An isoleucine stands amid charged side chains on a helix of the target, the HicB-like antitoxin domain-containing protein from unclassified Candidatus Aminicenantes. The binder is a nanobody, numbered sequentially along its chain. Every structure here, and every gain, loss or tie, is a computed estimate rather than a measurement.

The target sequence: MMDDYRFSVVVRKNGCGWVAVCPEFEDCRVHGETYEDALANIREAIQIRIEDCLGDNEDIPQAETVNFTTLRLSFF

The starting nanobody: QVQLAESGGGLVQPGGSLRLSCSASGGFDLIRTMGWYRQAPGKQRELVASIRAHGKGRTNYADSVKGRFTISRDNVEKRVYLEMNNLKPEDTAVYYCNADVLRDDYWGQGTQVTVSS

Structure prediction before any mutation:
């Protein structure tokens, strides 16, 4: 179907459901009832965005280096 | 699942204009293409116009409506519009909103457009 492309996916629980986001695309965010649903949905959403890039003759964004960091902040 | 609701049909004289609207609820982020099909009495359902839901919004038109109909989208309101100008009697049909996802199609209930003197 397509070449081997790498994308970042952030999946987090949001209330009673799950949200997945692919940062390489500006507006690529989905919901799922379970973690697995959110992953399946973001995979499909990314595929649709790739199809749009190809049809629009635009470059497909790629994740080259991915680092995950959490920050601890204190407020007074 | 995606639910589609159409509005804007009606009776109009030849040369007139109508604007159809279709709203999508549920699953919009997974929609590839939205569009309009129509079915006239005794004919098969045919594509009128389609638009990609995401990206630059590439459009496609049936030859019979090109230059007269314009499809557009509003991704904030999750709506698709069909502006129909210079309507002809042969445009008379039930117009159906359609949403295409990777594995399935969803359809509205249809709205009647009648072009008659």
């Amino acid at each position: 179907m397509m070449d081997d492309y790498r994308f970042s996916v952030v999946v987090r629980k949001n209330g009673c459901g799950w949200v997945a986001v692919c940062p390489e695309f500006e507006d690529c965010r989905v919901h799922g009832e379970t973690y697995e649903d959110a992953l399946a949905n973001i995979r499909e959403a990314i595929q649709i965005r790739i199809e749009d890039c190809l049809g629009d003759n635009e470059d497909i964004p790629q994740a080259e280096t991915v680092n995950f960091t959490t920050l601890r902040l204190s407020f007074f | 699942q995606v639910q589609l609701a159409e509005s804007g049909g009606g009776l109009v004289q030849p040369g007139g204009s109508l604007r159809l609207s279709c709203s999508a609820s549920g699953g919009f982020d997974l929609i590839r293409t939205m569009g309009w099909y129509r079915q006239a009495p005794g004919k098969q359902r045919e594509l009128v116009a389609s638009i990609r839901a995401h990206g630059k919004g590439r459009t496609n038109y049936a030859d019979s409506v090109k230059g007269r109909f314009t499809i557009s989208r509003d991704n904030v309101e999750k709506r698709v519009y069909l502006e129909m100008n210079n309507l002809k009697p042969e445009d008379t049909a039930v117009y159906y909103c359609n949403a295409d996802v990777l594995r399935d199609d969803y359809w509205g209930q249809g709205t009647q457009v009648t072009v008659s003197s």

That isoleucine is the target's Ile48, with Glu44, Glu51, Asp52 and Asp56 along the same helical stretch. The nanobody reaches it with CDR1 and CDR3, while CDR2 lies toward Asp52 and Asp56. Each round makes swaps in the parent sequence, the best nanobody so far, and is compared with it.

Does leucine 102 to tyrosine strengthen the binder's hold? No, predicted binding stays roughly where it was, and the parent stands. This CDR3 leucine rests against the target's Glu44, Gln47 and Ile48. Tyrosine does likewise and adds a hydrogen bond to Glu51, without evident benefit.

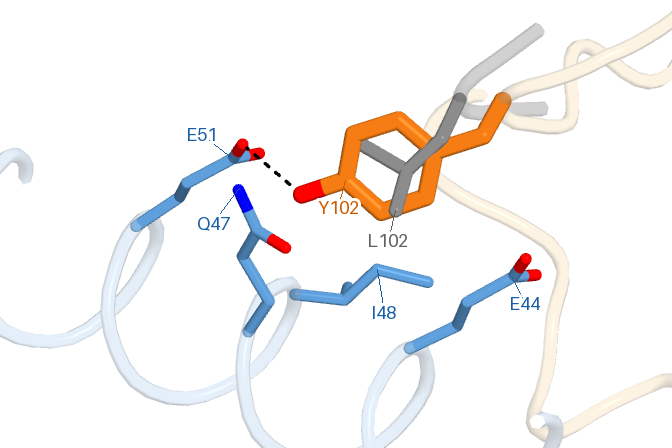
Leucine 102 to tyrosine beside the target's Glu44, Gln47, Ile48 and Glu51, with the old side chain gray, the new orange and target residues blue. Throughout, dashed lines are the polar contacts of just the one model drawn; the text follows the consensus of the predictions, so the two can differ.

Would aspartate 29 to phenylalanine, with histidine 54 to tyrosine, compromise the hold? Yes, predicted binding weakens. In the parent, CDR1's Asp29 only grazes the target, and CDR2's His54 leans on the target's Arg49. The variant has no reliable pose, so its contacts cannot explain the loss.

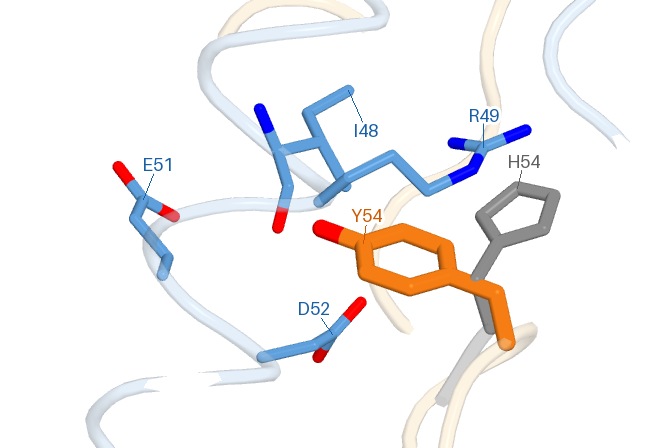
Histidine 54 to tyrosine, overlaid on the parent's pose, near the target's Arg49 and Asp52.

Is threonine 33 to serine, with valine 101 to glycine, better, worse or a tie? A predicted tie, so the parent stays. Neither position, in CDR1 and CDR3 respectively, touches the target consistently before or after, which may be why trimming them matters little.

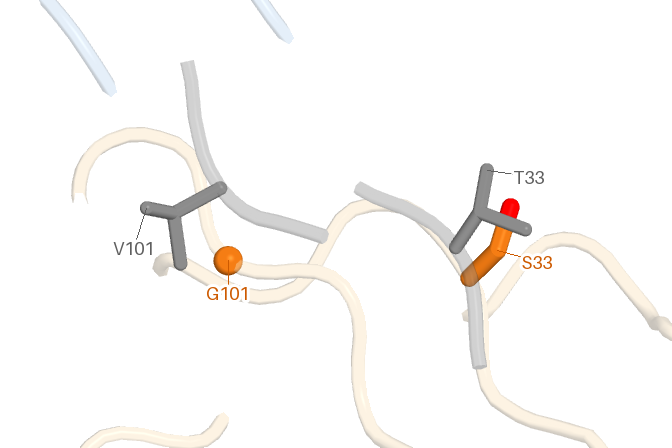
Threonine 33 to serine and valine 101 to glycine, with no target residue close enough to draw.

Does valine 101 to leucine, with leucine 102 to phenylalanine, strengthen the hold? Yes, predicted binding improves, and this becomes the parent. Phe102 keeps the leucine's contacts and extends to the target's Glu51, while position 101 still has no lasting contact. The broad ring plausibly covers more of the helix, though the swaps share the credit.

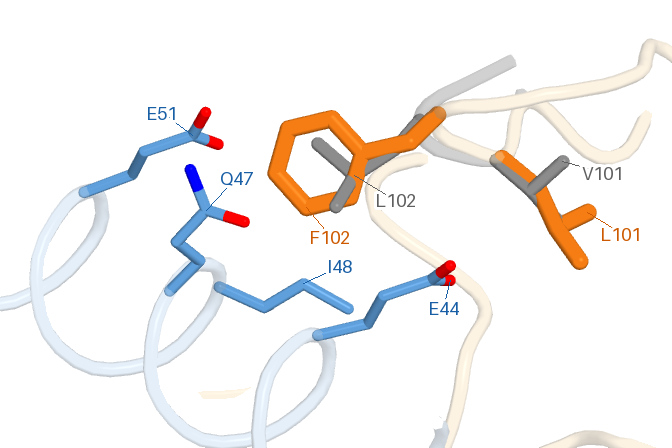
Leucine 102 to phenylalanine and valine 101 to leucine, with the target's Glu44, Gln47, Ile48 and Glu51.

Would leucine 30 to phenylalanine compromise the hold? Yes, severely, by prediction. CDR1's Leu30 nestles against the target's Asn41 and Ala45, and with phenylalanine no dependable pose emerges. A rigid ring may not fit where the branched chain does.

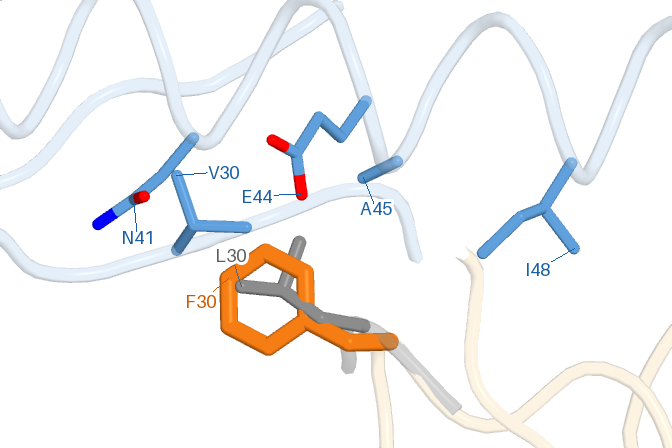
Leucine 30 to phenylalanine near the target's Asn41 and Ala45.

Where does aspartate 29 to alanine fall: better, worse or tied? Better, as computed, and it is carried forward. Asp29 lay against the target's Arg29, whereas Ala29 hydrogen bonds through its backbone to the target's Arg49. The binder's His54 also gains a hydrogen bond to Arg49, and its Leu30 now reaches the target's Val30 and Glu44. A small, neutral side chain seems to let the loop settle closer.

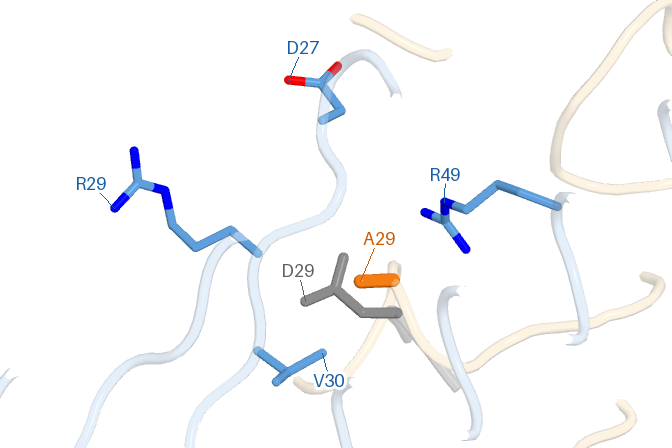
Aspartate 29 to alanine near the target's Arg29, Val30 and Arg49.

Does arginine 52 to serine, with phenylalanine 102 to methionine, tighten the grip? No, predicted binding gets weaker. CDR2's Arg52 forms salt bridges with the target's Glu51 and Asp52, but the short, uncharged serine only brushes Asp52. Met102 also falls short of Glu51, so either swap could contribute.

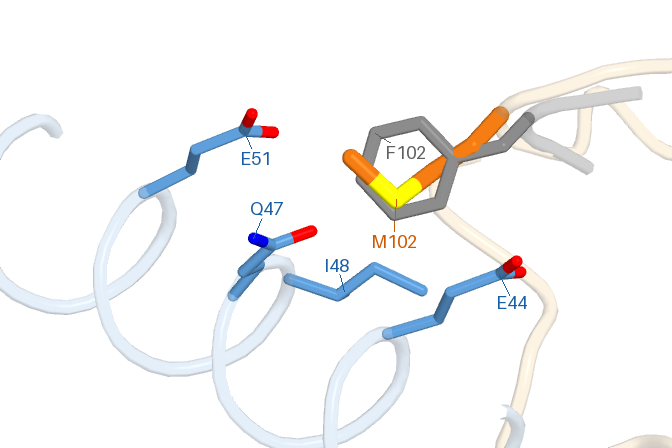
Phenylalanine 102 to methionine beside the target's Glu44, Gln47, Ile48 and Glu51.

Would alanine 29 to tyrosine loosen the hold? Yes, it is predicted to. Tyr29 meets the target's Val30 and His31, hydrogen bonding to the His31 backbone, but the bond to Arg49 disappears. The binder's Leu30 also leaves the target's Val30, Glu44 and Ala45. The ring apparently wins its contacts at its neighbor's expense.

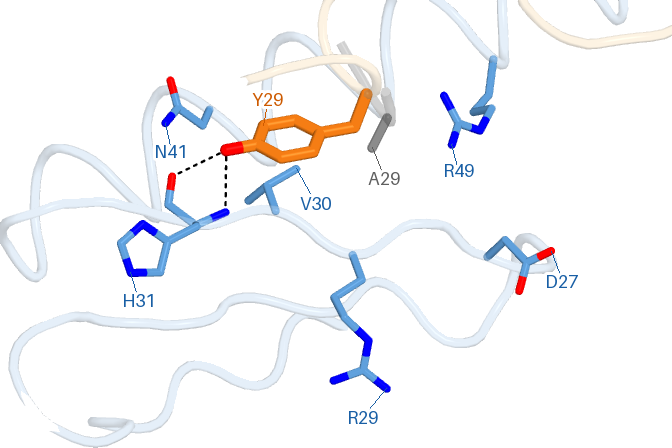
Alanine 29 to tyrosine near the target's Val30, His31 and Arg49.

Is arginine 32 to lysine, with arginine 52 to serine, a gain, a loss or a tie? A large predicted loss. Lys32 in CDR1 still touches the target's Ile48 but lacks arginine's salt bridge to Glu51, and Ser52 again forms none. The binder's Arg58 also loses its bridge to the target's Asp56, and Phe102 slips off Glu51. Keeping a positive charge at 32 does not preserve the pairing here.

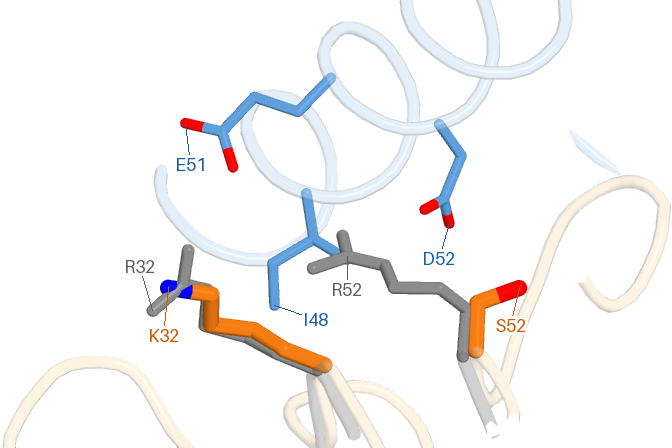
Arginine 32 to lysine and arginine 52 to serine, with the target's Ile48, Glu51 and Asp52.

Does leucine 30 to isoleucine, with arginine 103 to leucine, strengthen the hold? No, predicted binding drops sharply. Ile30, branching nearer the backbone, keeps the target's Glu44 and Ala45 but misses Val30 and Asn41. In CDR3, Leu103 cannot replace arginine's salt bridge to Glu44. Shape and charge change together, so the blame is unresolved.

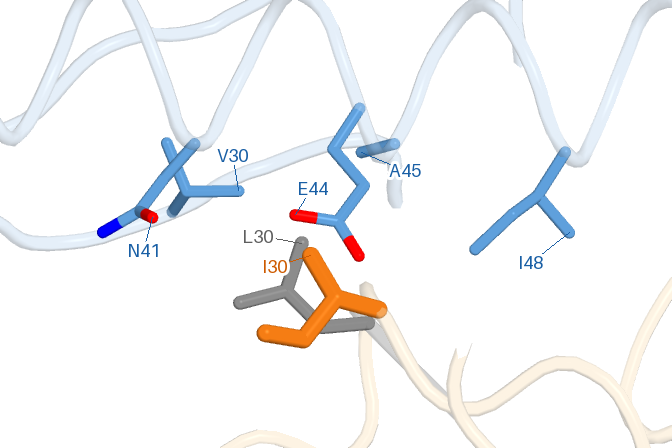
Leucine 30 to isoleucine among the target's Val30, Asn41, Glu44 and Ala45.

Would arginine 32 to methionine, with arginine 58 to isoleucine, compromise the hold? Yes, the predicted damage is large. Met32 stays against the target's Ile48 but has no charge for Glu51. In CDR2, Arg58 lay on the target's Gly55 and paired with Asp56, which Ile58 merely skims. The binder's Arg52 also loses Glu51, and Phe102 loses Ile48 and Glu51, suggesting these contacts support one another.

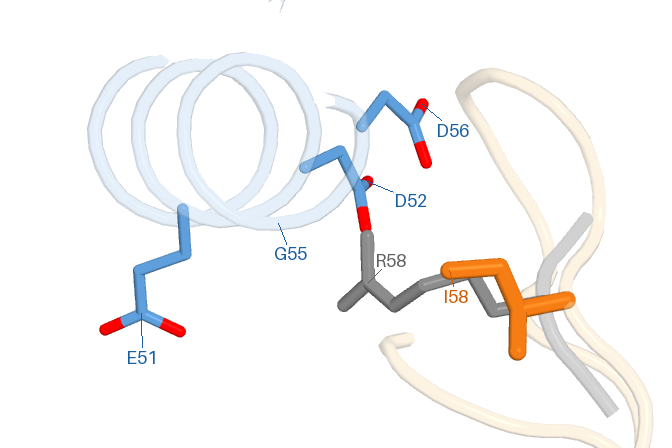
Arginine 58 to isoleucine near the target's Gly55 and Asp56.

Is aspartate 105 to asparagine better, worse or a tie? The prediction is a tie, and the swap is not kept. Neither CDR3 residue engages the target steadily, so this charge probably lies too far away to matter.

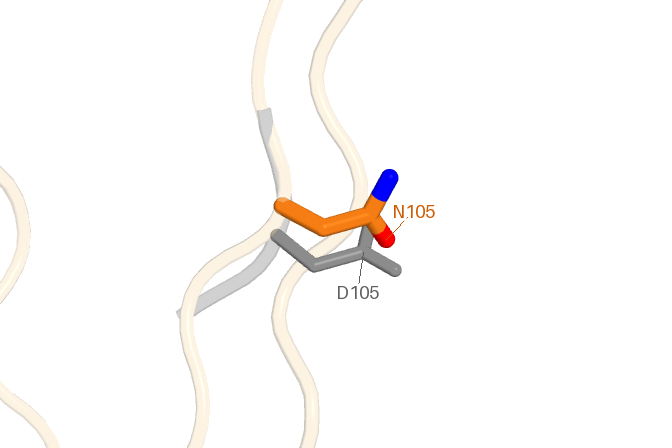
Aspartate 105 to asparagine, with no target residue near enough to draw.

Does histidine 54 to arginine, with arginine 58 to lysine, strengthen the hold? No, predicted binding is much weaker. Arg54 gains a salt bridge to the target's Asp52, but trades histidine's hydrogen bond to Arg49 for a close approach of like charges. Lys58 makes no steady contact. The binder's Arg52 and Lys56 lose their bridges to the target's Glu51 and Glu58 respectively, which small gains elsewhere apparently cannot offset.

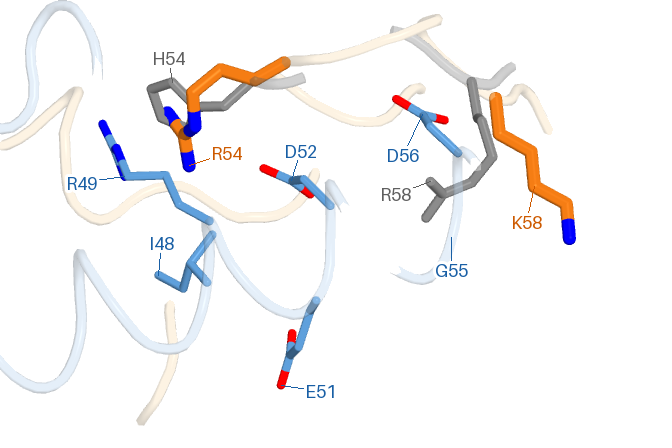
Histidine 54 to arginine and arginine 58 to lysine, with the target's Arg49, Asp52 and Asp56.

Would arginine 103 to lysine compromise the hold? Unlikely; the predicted hold stays about the same, and the parent keeps arginine. Lysine maintains the salt bridge to the target's Glu44, suggesting that either positive side chain serves here.

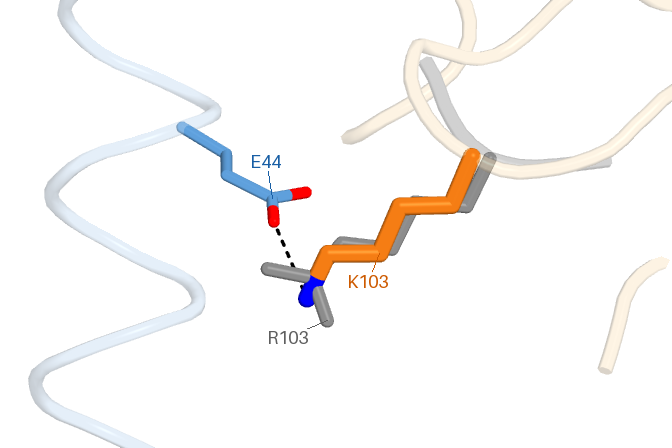
Arginine 103 to lysine beside the target's Glu44.

Does isoleucine 31 to alanine, with phenylalanine 102 to leucine, come out better, worse or tied? Far worse, by prediction. Leu102 retains the target's Glu44 and Ile48 but gives up Gln47 and Glu51. Position 31 in CDR1 hardly reaches Ile48 either way, though its isoleucine might brace the loop, a role these contacts cannot reveal.

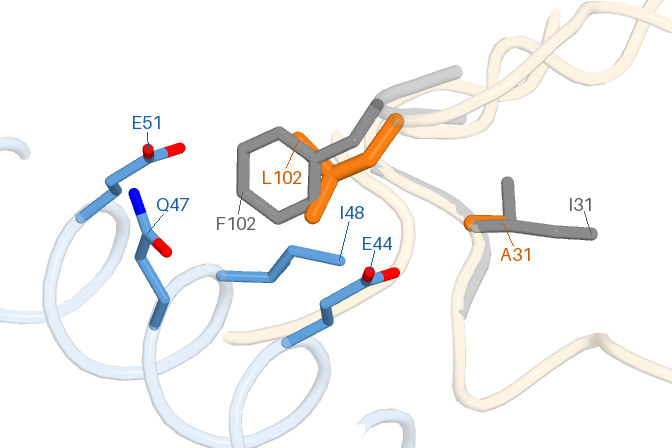
Phenylalanine 102 to leucine and isoleucine 31 to alanine, with the target's Glu44, Gln47, Ile48 and Glu51.

Does arginine 52 to glutamine, with phenylalanine 102 to asparagine, strengthen the hold? No, predicted binding falls steeply. Gln52 hydrogen bonds to the target's Asp52 but cannot form salt bridges. Small, polar Asn102 only grazes Glu44, abandoning Ile48 and its neighbors, and the binder's Leu30 loses the target's Val30. Together, the amides seem poor substitutes for a charge and a ring.

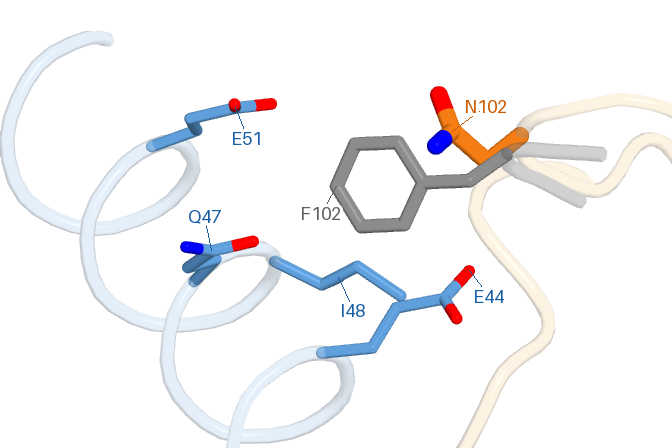
Phenylalanine 102 to asparagine near the target's Glu44, Gln47, Ile48 and Glu51.

Would aspartate 100 to glutamate, with phenylalanine 102 to tyrosine, compromise the hold? Unlikely; the hold is predicted to tighten, and this becomes the parent. Tyr102 keeps the ring's contacts and adds a hydrogen bond to the target's Glu51. Position 100 in CDR3 has no steady contact with either residue. Since tyrosine alone only tied with leucine earlier, the gain may depend on Glu100 or the swaps kept since.

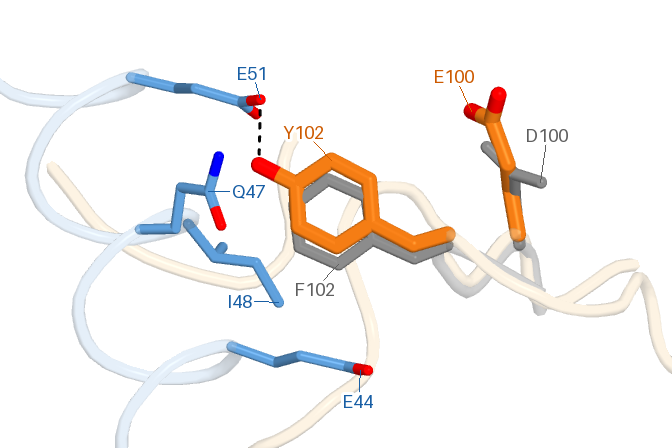
Phenylalanine 102 to tyrosine and aspartate 100 to glutamate, with the target's Glu44, Gln47, Ile48 and Glu51.

Is leucine 30 to tryptophan better, worse or a tie? Much worse, as computed. Trp30 touches the target's Val30 and Asn41 but loses Glu44 and Ala45, and the binder's Tyr102 parts from Glu51. As with phenylalanine, the ring seems too bulky for this spot.

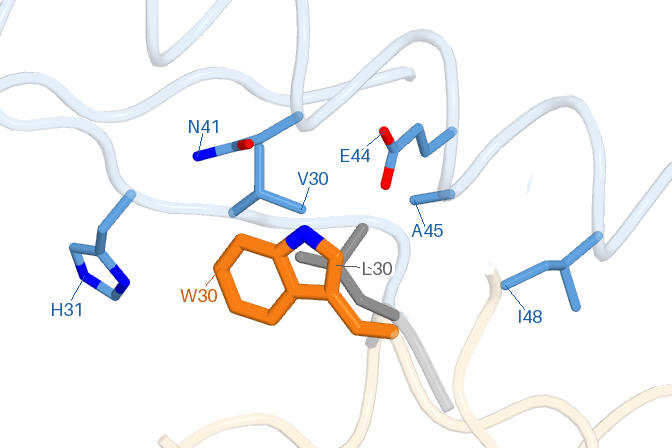
Leucine 30 to tryptophan among the target's Val30, Asn41, Glu44 and Ala45.

The best design overall carries aspartate 29 to alanine, aspartate 100 to glutamate, valine 101 to leucine and leucine 102 to tyrosine. It is predicted to bind far better than the start, with a confidently modelled interface.

Its sequence: QVQLAESGGGLVQPGGSLRLSCSASGGFALIRTMGWYRQAPGKQRELVASIRAHGKGRTNYADSVKGRFTISRDNVEKRVYLEMNNLKPEDTAVYYCNAELYRDDYWGQGTQVTVSS

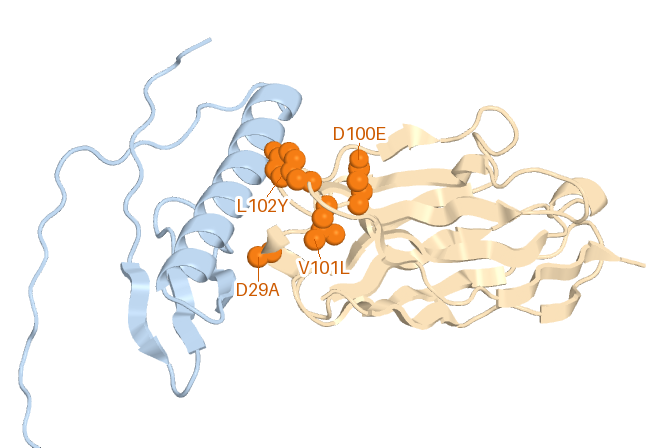
The final complex, target pale blue and binder pale orange, with side chains that differ from the start as orange spheres.

The predictions favor a binder that meets this target's acidic helix with positive charge: Arg32 and Arg52 for the target's Glu51 and Asp52, Arg58 for its Asp56, Lys56 for its Glu58, and arginine or lysine at 103 for its Glu44. Every variant replacing the binder's arginine at 32, 52 or 58 fares worse, even with lysine, though always alongside another swap. Near the target's Arg49, the models prefer keeping histidine at 54, where arginine brings like charges together.

For close packing, they favor an aromatic ring at binder position 102 over the target's Ile48, with tyrosine able to bond to Glu51, plus leucine at 30 and a small alanine at 29. Rings at 29 or 30 are best avoided, while the modest swaps tried at 33 and 105 offer no predicted gain.